# Nanobody design against a Paraburkholderia tail completion protein

The starting design was a 125-residue nanobody (VHH) that set all three CDRs against a loop-rich face of a Paraburkholderia tail completion protein, whose sequence here may cover only one domain. Nothing was measured in the lab: the structures were predicted, and each effect was judged by a computed interface score.

Target sequence: MNINPTLSTIENILQYVTNPALGQPTNPDQVAVTEPQPYDPATLGFFLGTGLNLDGESSNTQIIVYLRPPLEDVAQDGVNQVLIYERQPLSDMAGVGETVAVNSQMSVTEMLQAIAGALDVVDDAIAFVTPPEGQPASVQVDAYQSPLYLPGAVTITLNWT

Starting nanobody: EVQLVESGGGLVEAGGSLRLSCVASGLTFNLYSMAWFRQVPGQEREFVSHIGSSGGSTYYADSVKGRFTISRDNAKNAMYLQMNELKPDDTAVYYCAASLAYIKGGQNPEEYDFWGQGTQVTVSS

This is the structural model for those sequences.
């Protein structure tokens, strides 16, 4: 899956939705995505919706896009979209190892956005492992259960200006 | 029909322990993140703990961190809350909640699609 870091997590996912039952275009306010699961070919038989494998044999992730609120278990609902794709860890991003410039006027949110910019990742897909206090020399960020990136903390060196 | 059924509530002395259970039916349990919320009459629901669909991601309110442990058993369609070092302030109705959506942190009750009926926990001094 090609990720556009200027878009939100949901906007990135919706570029690949093809099932017309989710709207044309799909309205991000009317849908949600499941927590990502390991790709398992056996589970595709549970979903009556459209399945799309974006990355073929290298795919490691599956999600369901579905209408909110769900009336029943979405695994039994034919109006969803299954997406199958490859996620990469934050540690594979080209910007890993770069020092991030920050200053004392930045909020915690602004610092996270600066880090996401340096990593070239979607900012709503990452969070601090421990929110920074004072002026630490480094911090850790993780994608946790993001649909866009594999879990795994990375250490980011900060340059206080 | 999706049903979440809590059990294990009751009366306990301060400093004691309880284990809450939530059993789910009518859903593919391993796709859902799960949470515990609690509510005192006349107050808003308070976040207690959240667990991701695989059990690898857990989150706790500061007021319960270190005393409560959330867990799940996807083979039994069950989630648990081990509550240790109970205090009178822990007295509430405890609710099980489920969300299929990817959610970050899981602290907002509006993020959950299915709710149990609740189980009363009363901690006496």

Numbering is sequential along each chain, with no antibody scheme applied. In CDR1, Leu27, Thr28 and Tyr32 gathered around target Asp73, while Leu31 lay against target Gln37 and Phe47. Ser53 of CDR2 hydrogen-bonded to target Glu35 and Gln37. CDR3 placed Leu100 among target Thr34, Tyr66 and Val74, paired the Tyr102 backbone with target Val33, and rested Asp113 and Phe114 on target Pro70.

Each trial was built on and compared with the best design so far, called the reference.

## Trial 1: G55D + S57Y + K104A

With G55D + S57Y + K104A, predicted binding was essentially unchanged. In CDR2, Asp55 hydrogen-bonded to target Gln145, where glycine had made no steady contact, and the Tyr57 ring covered target Tyr144 and Gln145, which serine had hardly reached. In CDR3, Ala104 gave up the lysine's hydrogen bond to the target Ile126 backbone and its packing on Ala127. Gains and losses may have cancelled, or each may have mattered little. The starting design remained the reference.

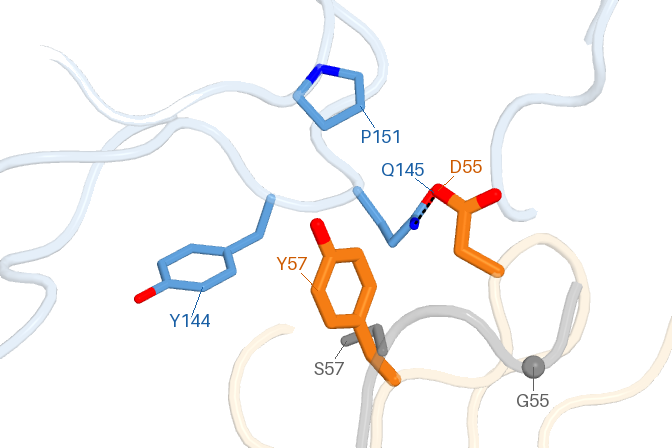
S57Y and G55D near target Tyr144, Gln145 and Pro151, with old side chains in gray, new ones in orange and target residues in blue. The close-ups each come from a single predicted structure, whose polar contacts are dashed; a bond that most other predictions lack is treated as absent in the text.

## Trial 2: G26H + L100K + Y102L

G26H + L100K + Y102L was disfavored by the calculation. The variant could not be placed confidently on the target, so its contacts are unknown. Gly26 had only grazed target Asp73, but the two CDR3 residues had been well engaged. A charged lysine plausibly suits the largely nonpolar site at target Tyr66 and Val74 poorly, and leucine lacks the ring that Tyr102 had laid along target Gln145 to Pro147. No single substitution could be blamed, and none was kept.

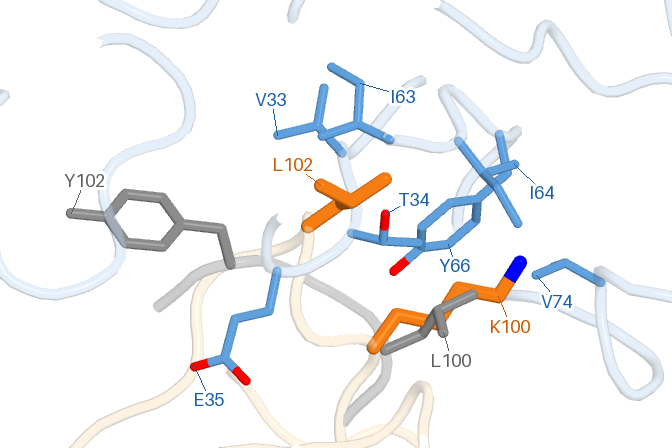
Y102L and L100K laid onto the earlier design's pose, near target Val33, Thr34, Glu35, Tyr66 and Val74.

## Trial 3: L100P

L100P gave a large predicted gain. Proline kept this CDR3 position against target Tyr66 and Val74, exchanged Thr34 for Pro70, and added a backbone-to-backbone hydrogen bond with target Glu35. Binder Tyr32 also reached the target Val74 backbone, and binder Phe114 met target Glu72. Proline is nonpolar and restricts backbone rotation, so it may have held the loop in a shape that fits this surface. This design became the reference.

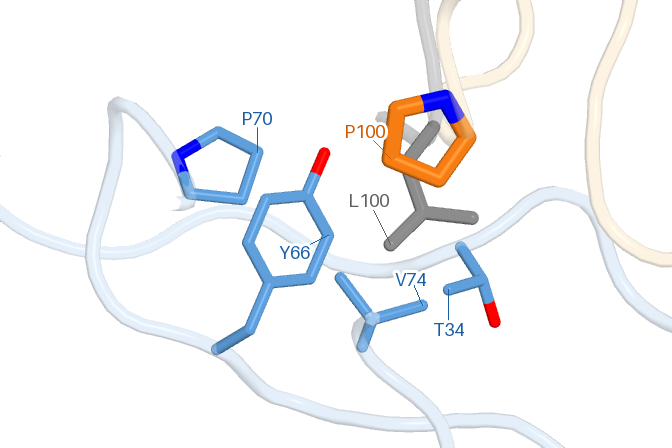
L100P among target Thr34, Tyr66, Pro70 and Val74.

## Trial 4: K104L

K104L made no appreciable difference to predicted binding. In the reference, Lys104 of CDR3 now only brushed target Tyr144. Leucine settled against that ring, while binder Phe114 lost contact with target Glu72. Extra nonpolar contact here apparently added little, and the lysine stayed.

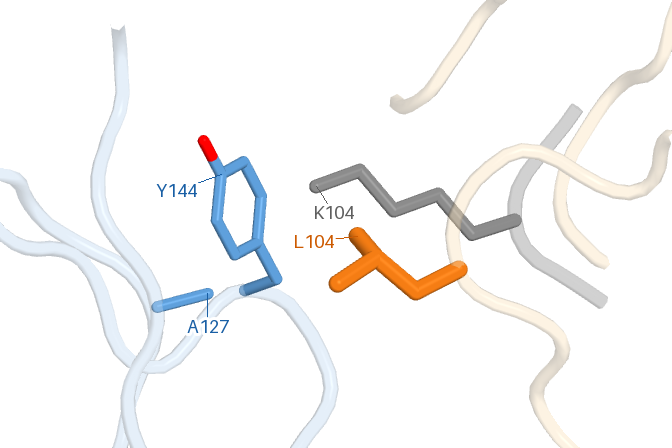
K104L beside target Ala127 and Tyr144.

## Trial 5: G52S

Predicted binding was improved by G52S. Gly52 in CDR2 had made no steady contact, whereas serine touched target Gln145. Framework residue Val2 lost its contact with target Glu72. A small polar side chain probably suits the polar surroundings of target Glu35 and Gln145, and replacing glycine may also have steadied the loop. Ser52 was carried forward.

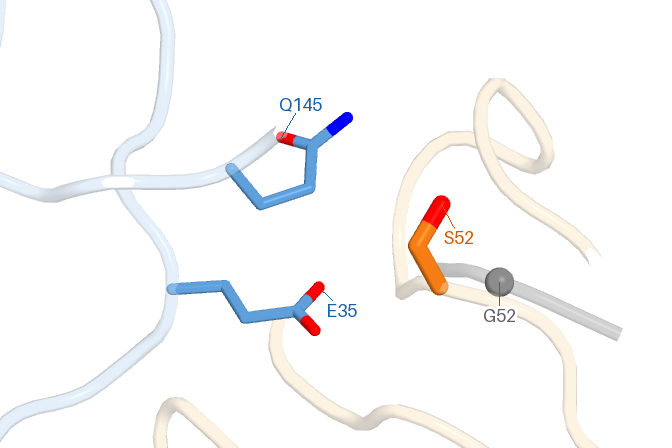
G52S near target Glu35 and Gln145.

## Trial 6: S57Y + P100L + P109S

S57Y + P100L + P109S came out about level with the reference by the score. Tyr57 spread over target Tyr144, Gln145 and Pro151, a surface serine had scarcely used. Leu100 filled the nonpolar site but lacked the proline's backbone bond to target Glu35, and the bond from binder Tyr32 to target Val74 disappeared. Position 109 in CDR3 made no steady contact as either residue. The tyrosine may have offset the loss of Pro100, though this was not tested separately. The reference stood.

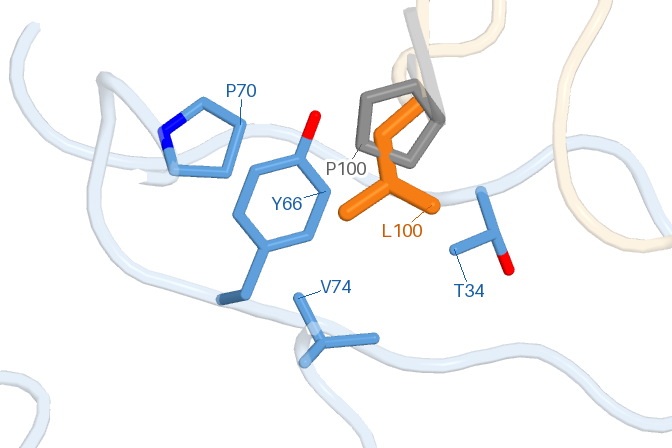
P100L among target Thr34, Tyr66, Pro70 and Val74.

## Trial 7: A101S

A101S led to a predicted loss. Both alanine and serine hydrogen-bonded to target Tyr66 through the CDR3 backbone, so the hydroxyl brought no new partner. Meanwhile binder Leu31 came away from target Gln37 and Ala75, and binder Pro100 from target Pro70. An unpaired polar group may have disturbed the surrounding fit. Alanine was retained.

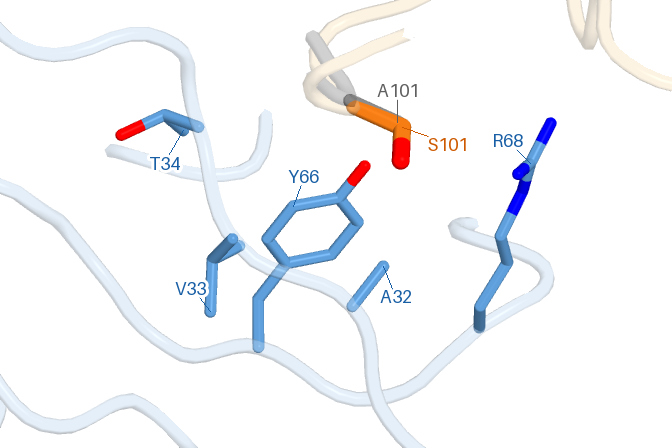
A101S near target Ala32, Val33, Thr34, Tyr66 and Arg68.

## Trial 8: S33T + Y102I + K104V

Predicted binding was sharply reduced by S33T + Y102I + K104V. In CDR1, Thr33 lost the serine's faint contact with target Glu35. Ile102 still touched target Val33 and Pro147, but lacked the tyrosine's backbone pairing with Val33 and its packing on Glu35, Gln145 and Ser146. Val104 traded a hydrogen bond to the target Asp124 backbone for packing on Ala125 to Ala127 and Ser146.

The pose shifted, and binder Leu27 lost its packing and Thr28 its backbone bond on target Asp73. The β-branched side chains may have reshaped the loops, but their effects could not be separated. All were discarded.

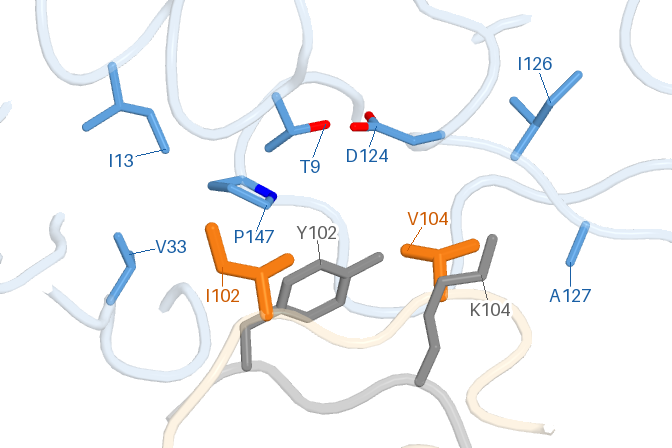
Y102I and K104V near target Val33, Asp124, Ile126, Ala127 and Pro147.

## Trial 9: L27S

The L27S variant was inferior by the score. Leucine in CDR1 had lain against target Asp73, which the shorter serine hardly reached. Although aspartate can accept a hydrogen bond, none formed, suggesting that this position needed bulk more than polarity. Leu27 stayed.

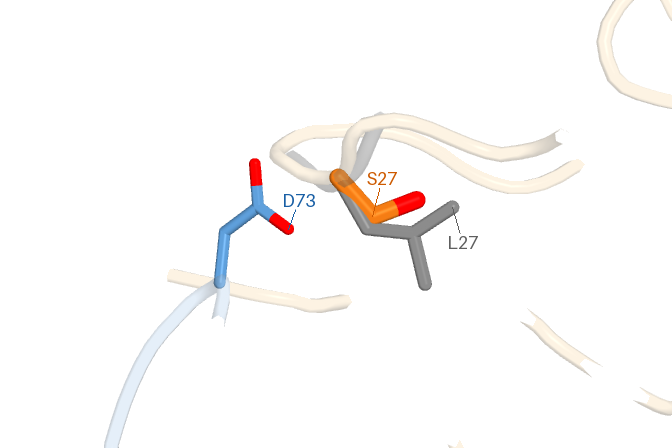
L27S beside target Asp73.

## Trial 10: N30S + G55D + I103V

The calculation favored N30S + G55D + I103V. In CDR1, Ser30 lost the backbone hydrogen bond that Asn30 had made to target Gln37. Position 103 in CDR3 had no steady contact before or after. Asp55 bonded to target Gln145, which glycine had not done, despite lying near the like charge of target Glu35.

Binder Ser33 and the Ser54 backbone gained hydrogen bonds to target Glu35, while the backbone bonds from binder Ser53 to Glu35 and from Ala101 to target Tyr66 were lost. The rearranged polar network may explain the gain, though this trial alone could not assign credit. All three substitutions entered the reference.

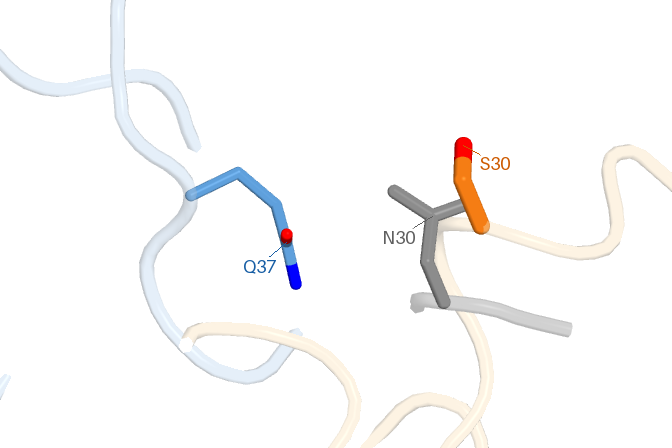
N30S beside target Gln37.

## Trial 11: P100L

On its own, P100L caused a large predicted loss. Leucine kept the backbone bond to target Glu35 and the packing on Tyr66 and Val74, and added Thr34. Several backbone bonds appeared elsewhere, but binder Tyr32 again lost target Val74, and binder Phe114 left target Leu71. The contacts do not readily explain so large a drop. Proline's value may lie in loop shape, with the accompanying substitutions or different background masking its removal in trial 6. Pro100 was kept.

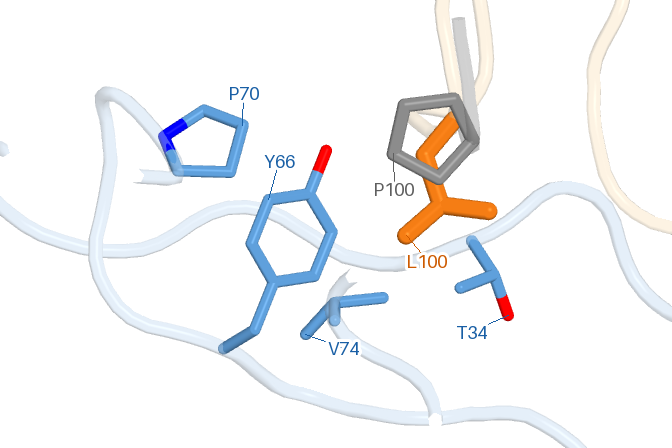
P100L with target Thr34, Tyr66, Pro70 and Val74.

## Trial 12: S52R

S52R reduced predicted binding. Ser52 had by now formed a hydrogen bond to target Glu35, and arginine replaced it with a salt bridge and packing on the same residue. Binder Asp55 no longer lay close to that glutamate, and binder Phe114 moved from target Leu71 to Glu72. Despite its complementary charge, arginine was probably too bulky for this part of CDR2. Serine remained.

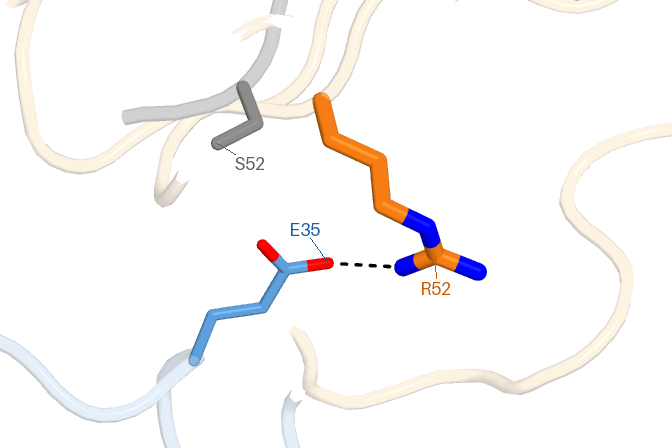
S52R beside target Glu35.

## Trial 13: D55G

The reversion D55G was disfavored by the calculation. Glycine removed the like-charge pairing with target Glu35, but also the hydrogen bond to target Gln145. Binder Ser33 and Ser54 lost their bonds to Glu35, although the Ser53 backbone regained one. This isolated Asp55 as useful in this background, probably by organizing CDR2, even though it had brought no net gain within the trial 1 combination. It was retained.

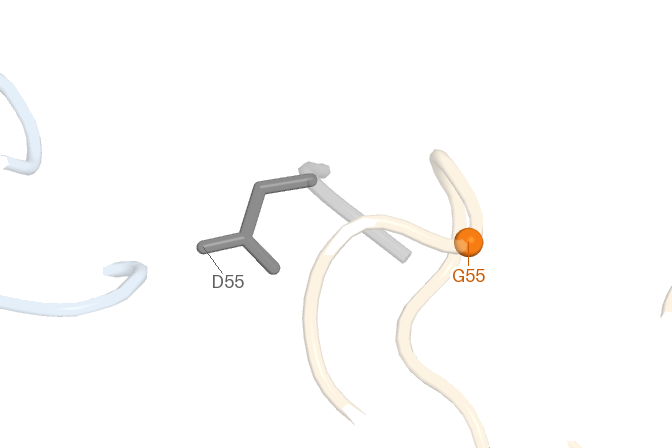
D55G with the old binder laid onto the new pose and no target residue close enough to be drawn.

## Trial 14: G26S + S30A + D113S

G26S + S30A + D113S produced a predicted loss. CDR1 positions 26 and 30 only skimmed target Asp73 and Gln37, respectively, both before and after. In CDR3, Ser113 still rested on target Pro70 but could not reproduce the aspartate's salt bridge to target Arg68. That missing charge pair is the likeliest cause, although it was not isolated. The reference was unchanged.

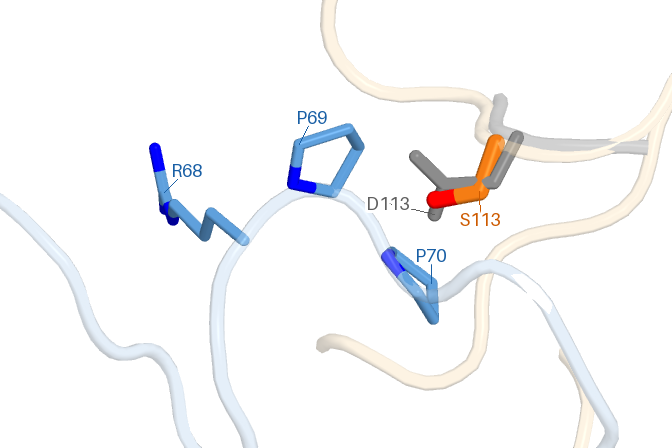
D113S near target Arg68, Pro69 and Pro70.

## Trial 15: S52D

Predicted binding stayed about the same with S52D. Aspartate gave up the serine's hydrogen bond to target Glu35 and put a like charge beside it, a penalty that the outcome did not reflect. Together with the glycine and arginine results, this suggests that a compact side chain mattered more than charge at position 52. Ser52 stayed in the reference.

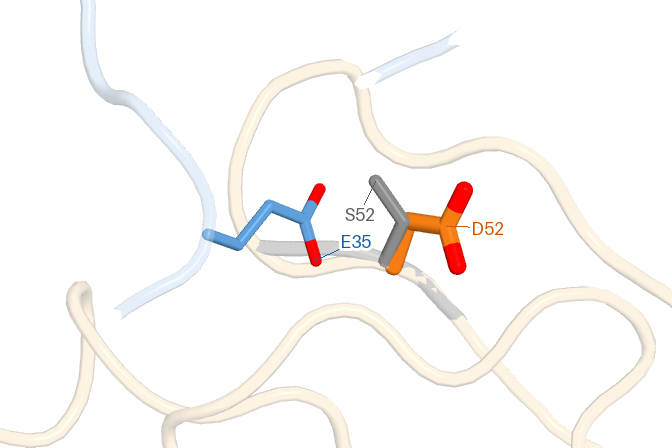
S52D beside target Glu35.

## Trial 16: S53N

S53N was inferior by the score. Serine in CDR2 had hydrogen-bonded to both target Glu35 and Gln37, whereas asparagine merely leaned on Glu35. Binder Phe114 also lost target Leu71. The longer amide presumably could not match the hydroxyl's geometry, and it was not adopted.

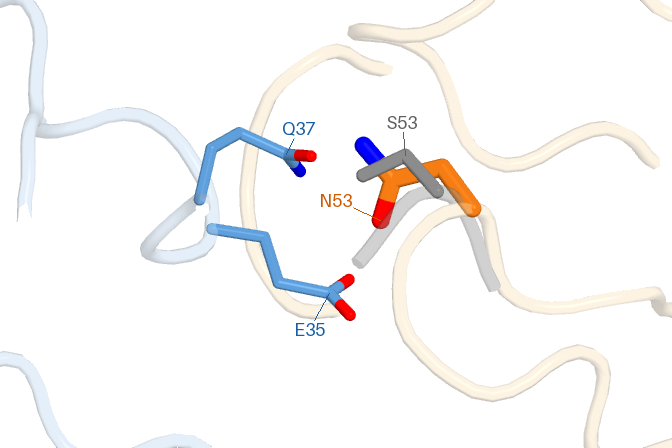
S53N near target Glu35 and Gln37.

## Final design and target preferences

The best design came from trial 10 and carried N30S + G52S + G55D + L100P + I103V. Its interface was confidently modelled, and its predicted binding was greatly improved over the start.

Final nanobody: EVQLVESGGGLVEAGGSLRLSCVASGLTFSLYSMAWFRQVPGQEREFVSHISSSDGSTYYADSVKGRFTISRDNAKNAMYLQMNELKPDDTAVYYCAASPAYVKGGQNPEEYDFWGQGTQVTVSS

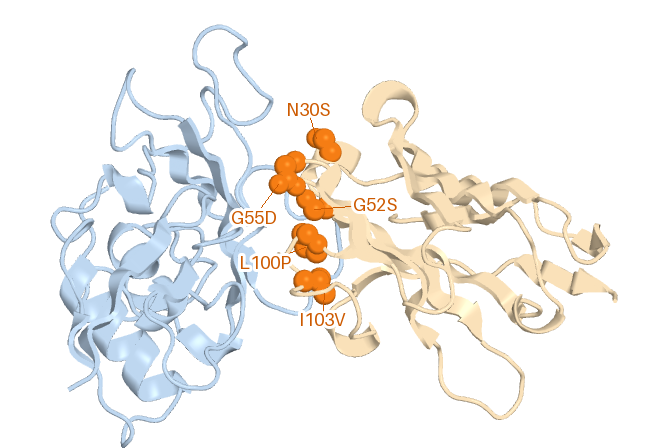
The whole final complex, with the target in pale blue, the binder in pale orange and side chains that differ from the start as orange spheres.

The predictions favored a rigid, nonpolar proline at binder position 100, against target Tyr66 and Val74, with alanine beside it at 101. Around target Glu35, Gln37 and Gln145, they favored compact polar side chains: serine at binder 53, serine or aspartate at 52, and aspartate at 55, alongside the hydrogen bonds of Ser33 and Ser54. At target Asp73, they favored the bulk of binder Leu27, next to the hydrogen-bonding Thr28 and Tyr32.

An aromatic ring at binder 102 and an acid at 113, which joined binder Glu111 in pairing with target Arg68, also looked worth keeping, though both were changed only in combinations. The calculations argued against larger side chains at 52 and 53, serine at 27 or 101, and reverting Pro100 or Asp55 alone. A new salt bridge or extra packing was not enough by itself to improve predicted binding.